The target is an F-box domain-containing protein from Meloidogyne.

Target sequence: MNSLPPEVQLDILKCVNFGQLLSVRQTSRYFNNFVDEYEDQLARLKFNKLNIISDGDVTRDVDINTFELDSFPKFILNDQLKEKWQAAIAKSLPLYLKDSEETNLFAVKLDKTYYDLKKKKLWRWILHLPNFPKNITEMIVVRWWLKRLFNCFFEYTDFKNLFNPEMINLLFENDKSIPQQFHIQKPSLNFDRYTYKLENALRFALNHLAISESLRIDF

Starting minibinder sequence: MKKKFRIEIEEDEKGLLTIRIVDLPGGVVVIINIKPNDEQYKEILRVIKRFFKDLDLEWDLKEFEKLLK

Predicted complex (target, then binder):
């Protein structure tokens, strides 16, 4: 519906939630670019929980899809940055730091509680981001999703797996205006095995969490 | 004026330490639960010293070291 004036299109899009905005982006390149241009004025989705899940955990009975965007905004890489990304791909730099060597499947899960006809319901959203991006295109997809997640707000998290700071730093080194931090009110880092040392947990929290109430670290 | 924070340490019967770092800027509280071995005591001390170095806070770690021994 791009026959309307842009101001009217923006007013309509201000009425939709984050999941609906993702669907709007997928309808055309025009709306994908439109949502990017006005992202600061559009819905910043608030979730109850952010988590990195592993292996076969699959959300049942929720209207959650893995969004496969047919097109992403082009991300222009200069030759120096492209070489760095290609080197990271070649050495299999992971997106996630895993709790167990046997863990090979990861996904990002977003939880939101809402009320439908006075009943409390839990909505789950699963993002299948590759642990080992295989090419520049997959790196761009990972970067695009992380940028969106940095603009969300989460009430809490229960991290057993972390995002890899080396990957985050690589993906965003060319744009210091992007805060490489997840906004979490009460993050919790829970390590069942001493896979991560205390220093690494605190460094992750310091560099990549924007904390508004408390940080809990359990070993 | 100098910013101060406070560290509270408790140990339960099984050797689990609960370290609470309070009075941080913004009212943030850090809670660390760990059952350290002997080498991890040194790591805890080193990390606490490094973590708070960038906050430009006055803090005497000698009392912390006594509690970990």
């Amino acid at each position: 519906m791009n026959s309307l004036p842009p101001e009217v299109q923006l007013d309509i899009l201000k009425c939709v939630n984050f999941g609906q905005l993702l669907s709007v982006r997928q309808t055309s390149r025009y709306f994908n670019n439109f949502v990017d241009e006005y992202e600061d004025q559009l819905a910043r989705l608030k979730f109850n929980k952010l988590n990195i899940i592993s292996d076969g955990d699959v959300t049942r009975d929720v209207d959650i899809n893995t969004f496969e965007l047919d097109s992403f905004p082009k991300f222009i890489l200069n030759d120096q940055l492209k070489e760095k990304w290609q080197a990271a791909i070649a050495k299999s730099l992971p997106l996630y730091l895993k709790d167990s060597e046997e863990t090979n499947l990861f996904a990002v899960k977003l939880d939101k509680t809402y009320y439908d006809l006075k009943k409390k319901k839990l909505w789950r959203w699963i993002l299948h981001l590759p642990n080992f991006p295989k090419n520049i295109t997959e790196m761009i997809v990972v970067r695009w999703w992380l940028k969106r997640l940095f603009n969300c707000f989460f009430e809490y998290t229960d991290f057993k797996n972390l995002f890899n700071p080396e990957m985050i730093n690589l993906l965003f080194e060319n744009d210091k205006s992007i805060p490489q931090q997840f906004h979490i009110q009460k993050p919790s880092l829970n390590f069942d095995r001493y896979t991560y040392k205390l220093e690494n947990a605190l460094r992750f929290a310091l560099n990549h969490l924007a904390i508004s109430e408390s940080l809990r670290i359990d070993f | 004026m100098k910013k101060k924070f406070r560290i509270e340490i408790e140990e339960d019967e099984k050797g689990l330490l609960t370290i609470r770092i309070v009075d941080l800027p913004g009212g943030v509280v850090v809670i660390i639960n760990i059952k350290p071995n002997d080498e991890q005591y040194k790591e805890i001390l080193r990390v606490i010293k490094r973590f708070f170095k960038d906050l430009d806070l006055e803090w005497d770690l000698k009392e912390f070291e006594k509690l970990l021994k």

No experimental data stand behind the structures or binding outcomes given here; all are predictions.

L24K is predicted to be a loss for binding. Position 24, in the binder's second strand, makes no lasting target contact as either leucine or lysine. Elsewhere, binder V29 loses its backbone hydrogen bond to target E213, and binder D54 comes close to the like-charged target E199. The cost may therefore arise indirectly, from a shift in how the binder sits. The starting design remains the reference, the best so far and the one to which the next mutations are applied.

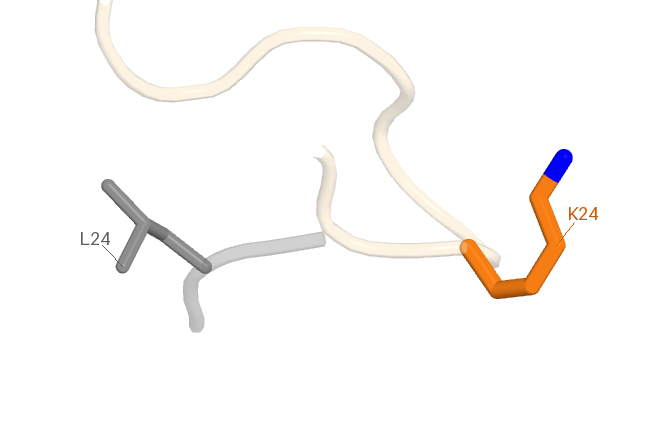
L24K, with the old binder laid onto the new pose and no target residue near enough to draw; in close-ups the old side chain is gray, the new one orange and target residues blue. Throughout, dashed lines are the polar contacts of just the one model drawn; the description keeps to bonds found in a majority of the models.

V30F/I32Y/N33Q versus the reference gives a large predicted advantage to the reference. All three positions lie in the binder's third strand, which pairs with a target strand. In the reference, V30 rests against target L215 and I32 against target L198 and I217, while N33 forms backbone hydrogen bonds to target I217 and F219 and also hydrogen-bonds to D218. The variant cannot be placed reliably on the target. Larger side chains may crowd the paired strands, but no single mutation can be blamed.

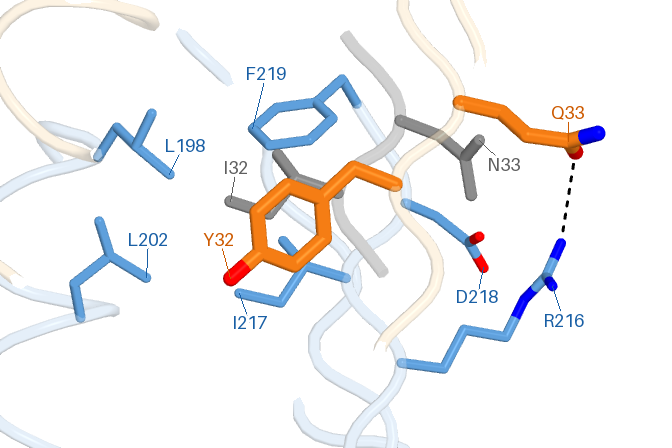
N33Q and I32Y, shown with target L198, L202, R216, I217, D218 and F219.

With I44D, the binder is expected to bind about as before. I44, in the binder's helix, lies against target L198. Aspartate keeps that contact and adds a salt bridge to target R193, while binder K35 comes to rest on target F219. The new charge pair may offset the loss of hydrophobic surface. The mutation is not carried forward.

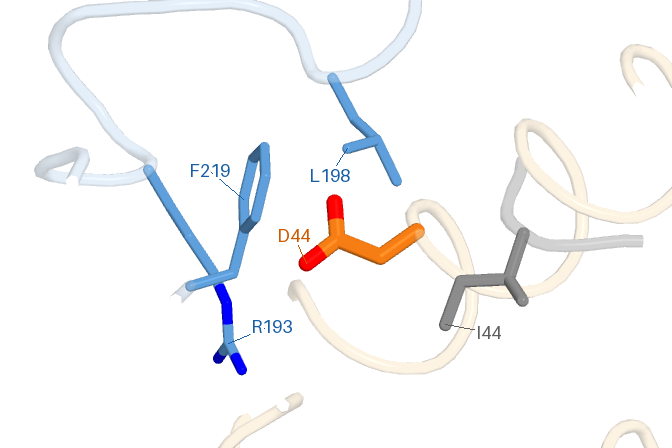
I44D, shown with target R193, L198 and F219.

For binding to the target, V47L is computed to be inconsequential. Valine at this helix position touches target L198 and E199, whereas leucine touches only L198. The site appears to accept either aliphatic side chain, and the reference is unchanged.

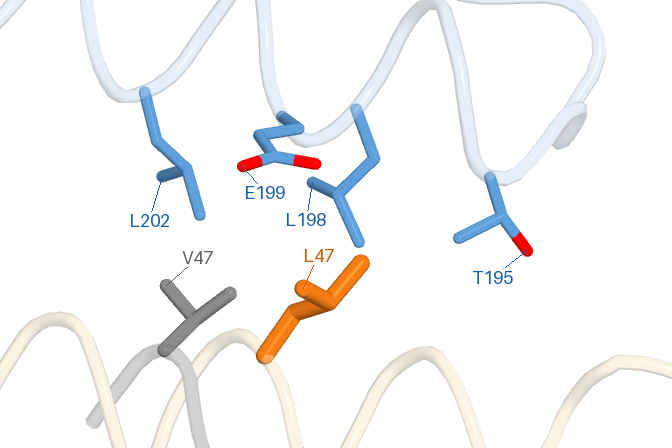
V47L, shown with target T195, L198, E199 and L202.

By prediction, V30K is a large loss for binding. The valine in the binder's third strand sits against target L215, and with lysine the complex has no dependable arrangement. A likely reason is that a long, charged side chain is costly to bury beside a leucine. The mutation is discarded.

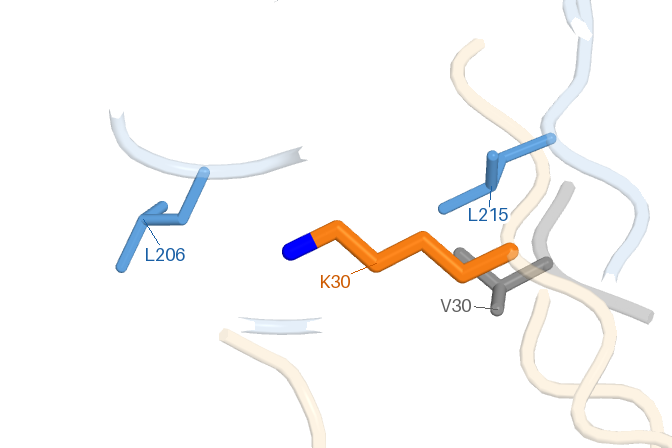
V30K, with the variant laid onto the earlier design's pose, shown with target L206 and L215.

Between N33H/V47M/R50H and the reference, the predicted advantage goes to the reference. In that design, binder N33 bonds to the target strand from I217 to F219, V47 touches target L198 and E199, and R50 forms a salt bridge with E199. The variant's placement is uncertain, so its contacts cannot be read. Histidine, mostly uncharged at neutral pH, would be a poor substitute in the salt bridge, although the three effects cannot be separated.

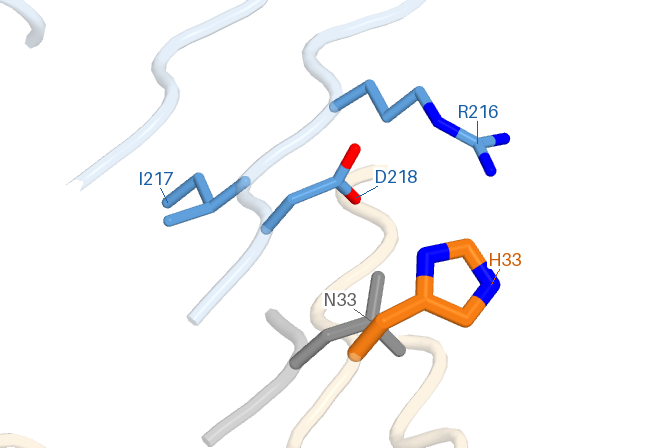
N33H, shown with target R216, I217 and D218.

With E43M, the modelled binder may well bind far less avidly. E43 lies in the binder's helix and has no persistent target contact, yet the methionine variant finds no reliable position on the target. The contacts do not explain this result, and glutamate is kept.

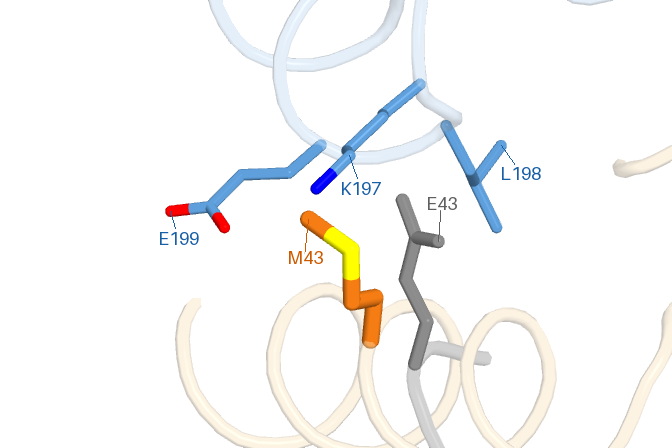
E43M, with the variant laid onto the earlier design's pose, shown with target K197, L198 and E199.

For binding, I34K is predicted to be very harmful. I34, at the end of the binder's third strand, nestles against the aromatic rings of target Y194 and F219. With lysine, no trustworthy complex emerges. As at position 30, the probable cause is a charge introduced into a hydrophobic contact, and the reference stands.

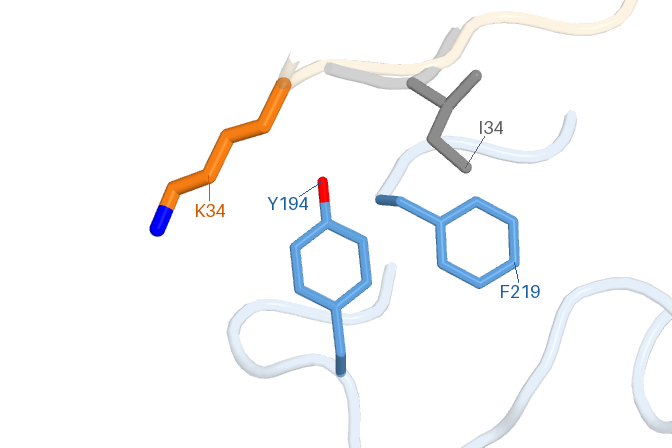
I34K, with the variant laid onto the earlier design's pose, shown with target Y194 and F219.

D38N comes out as a predicted gain for binding. The aspartate, in the loop between the binder's third strand and helix, has no steady partner on the target, and asparagine only grazes target F219. Nearby, however, binder K35 gains a backbone hydrogen bond with F219, extending the strand pairing. Removing the charge may let this loop settle closer to the end of the target strand. The D38N design becomes the reference.

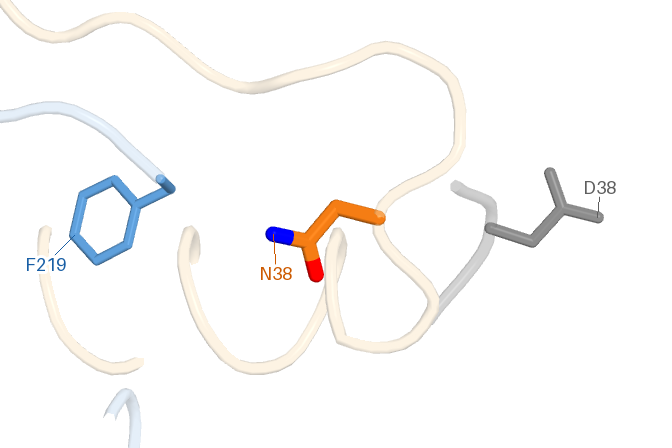
D38N, with the old binder laid onto the new pose, shown with target F219.

In Q40R versus the new reference, the computed advantage goes to the variant. Glutamine at this binder loop position touches and hydrogen-bonds to target T195. Arginine makes both kinds of contact with target Y194 instead. Its long side chain and flat guanidinium group plausibly suit a tyrosine, which offers both a ring surface and polar groups. The reference now carries D38N/Q40R.

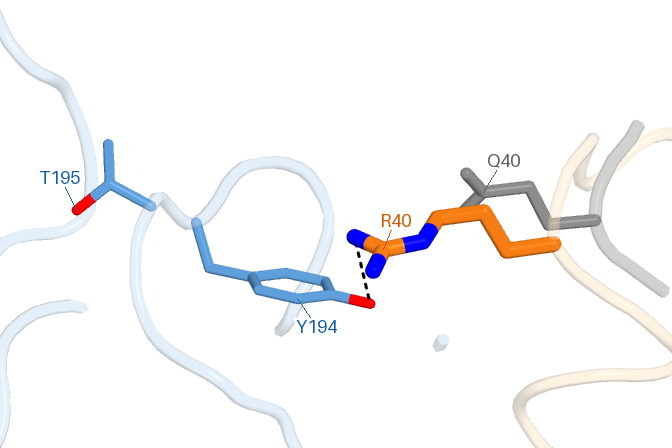
Q40R, shown with target Y194 and T195.

With V28L, the binder is expected to bind less avidly. V28, at the start of the binder's third strand, touches target I211. Leucine retains this contact and also reaches target S214, so the contacts offer no clear reason for the decline. Valine's greater preference for strand conformations may matter, and it is retained.

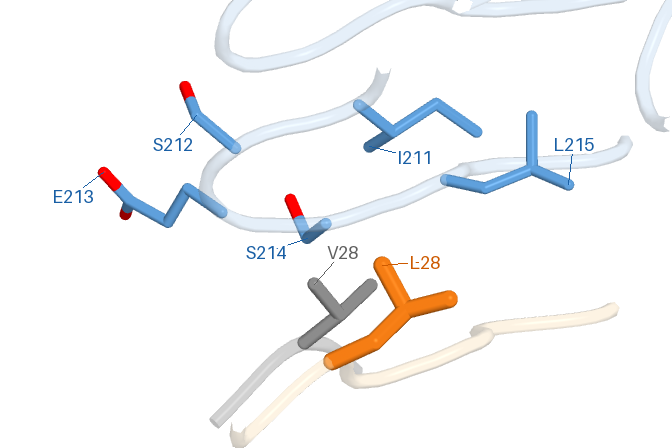
V28L, shown with target I211, S212, E213, S214 and L215.

For binding to the target, V29L/K35Y/F51I is computed to be strongly detrimental. Binder position 29 keeps its backbone bond to target L215 but loses the one to E213. Tyrosine at 35 preserves the backbone bond to target F219 but cannot form the lysine's salt bridge with target D192. In the binder's helix, F51 spans target L202, R203 and L206, whereas the smaller isoleucine meets E199 and L202.

Binder D54 gains a salt bridge to target R203, but the contacts of binder V28 with target I211 and binder I34 with target F219 disappear, as does the hydrogen bond from binder R40 to target Y194. The losses are widespread and cannot be assigned to one mutation. None of the three is kept.

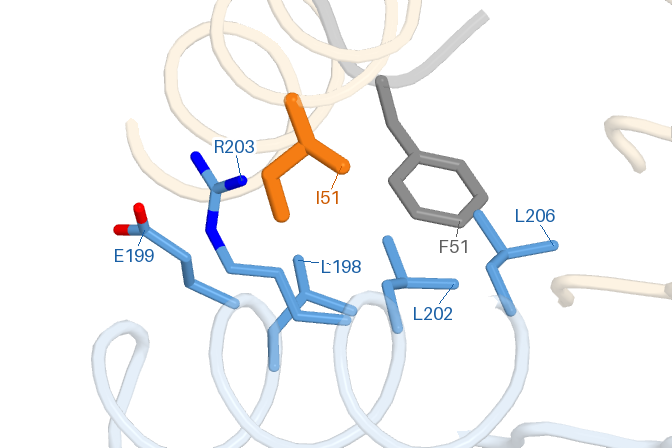
F51I, shown with target L198, E199, L202, R203 and L206.

L24K/V47L/W59V is, by prediction, a gain for binding. Binder position 24 and loop position 59 have no sustained target contact before or after, and L47 touches target L198 and E199 just as valine does. The differences lie elsewhere. Binder F51 now reaches target L215 and I217, and binder N33 lies against target D218. Meanwhile, binder V28, V29 and V30 lose their respective contacts with target I211, E213 and L215.

The binder seems to trade contacts at the start of its strand for a deeper seat for F51. On the starting design, L24K alone is unfavorable and V47L alone neutral, but W59V is untested by itself and the background has changed, so the gain belongs to the set. All three mutations enter the reference.

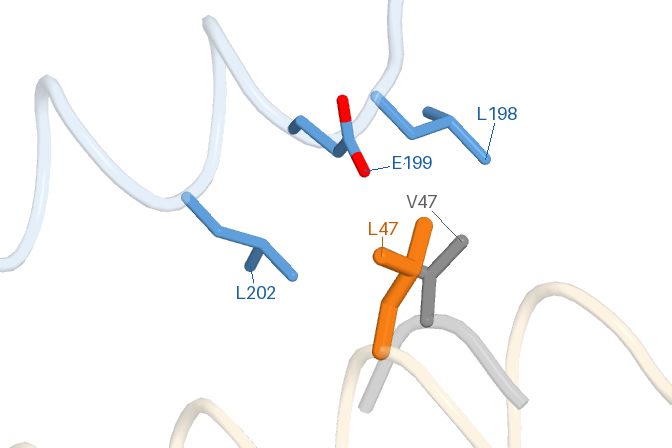
V47L, shown with target L198, E199 and L202.

When V28L is set against this updated reference, the predicted advantage lies with the reference. Both valine and leucine now only brush target E213 and S214. Binder V30 regains target L215 and binder I31 meets target R216, but in the binder's helix I48 loses target F219 and F51 loses target L215 and I217. Those helix contacts may be worth more than the strand contacts that replace them. Valine again stays.

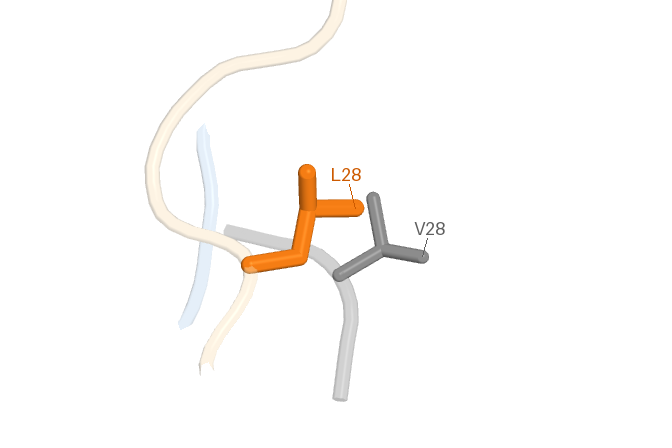
V28L, with no target residue near enough to draw.

With V22F, the binder is predicted to bind much less avidly. Neither side chain at this second-strand position has a stable target contact. Binder L47 gains target L202, but I48 again loses target F219, and F51 loses target L215 and I217. The bulky ring may disturb the binder's own packing and thereby shift its helix. The mutation is not adopted.

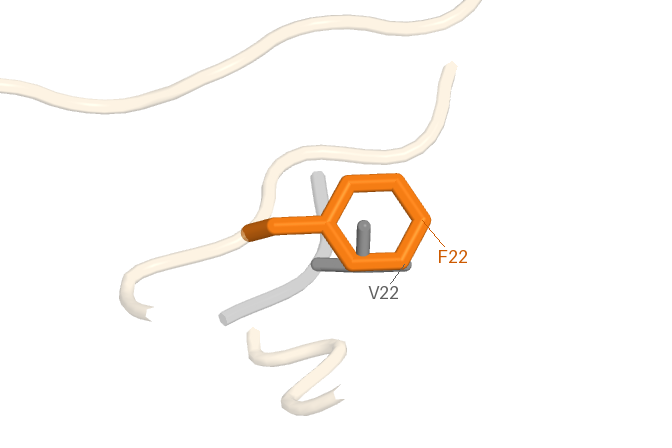
V22F, with no target residue near enough to draw.

The best design overall is L24K/D38N/Q40R/V47L/W59V, which is predicted to bind far better than the starting design and has a confidently modelled interface.

Final sequence: MKKKFRIEIEEDEKGLLTIRIVDKPGGVVVIINIKPNNERYKEILRLIKRFFKDLDLEVDLKEFEKLLK

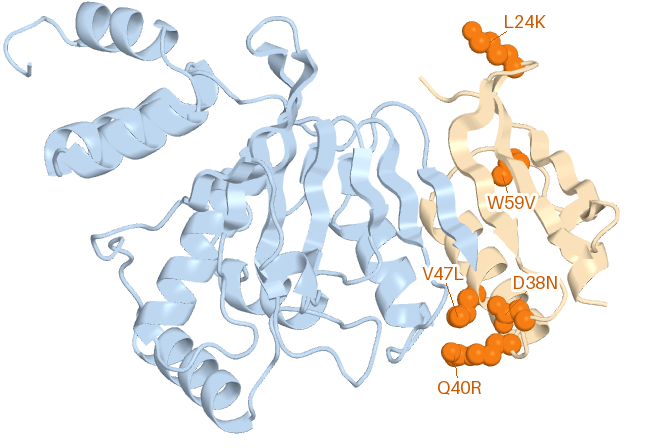
The whole final complex, with the target pale blue, the binder pale orange and the side chains that differ from the start as orange spheres.

The predictions favor a binder that pairs a strand with target L215 to F219 and covers the adjoining hydrophobic surface with a helix. Binder V29, I31, N33 and K35 supply the backbone hydrogen bonds, and aliphatic side chains at 32 and 34 cover target I217 and F219. In the helix, I44, L47 and I48 together engage target L198 and F219, and D54 and L55 meet L206. A large hydrophobic side chain appears to suit position 51, where phenylalanine spans target L202, A205, L206, L215 and I217. Around this core, the models favor neutral asparagine at binder position 38 and arginine at 40 against target Y194, and they retain positive charges at 35 and 50 opposite target D192 and E199.

Positions 44 and 47 tolerate some variation. The predictions disfavor lysine at 30 or 34, leucine at 28, and enlarging 30, 32 and 33 together. They also disfavor V22F and E43M, showing that a position without direct target contact is not necessarily free to change.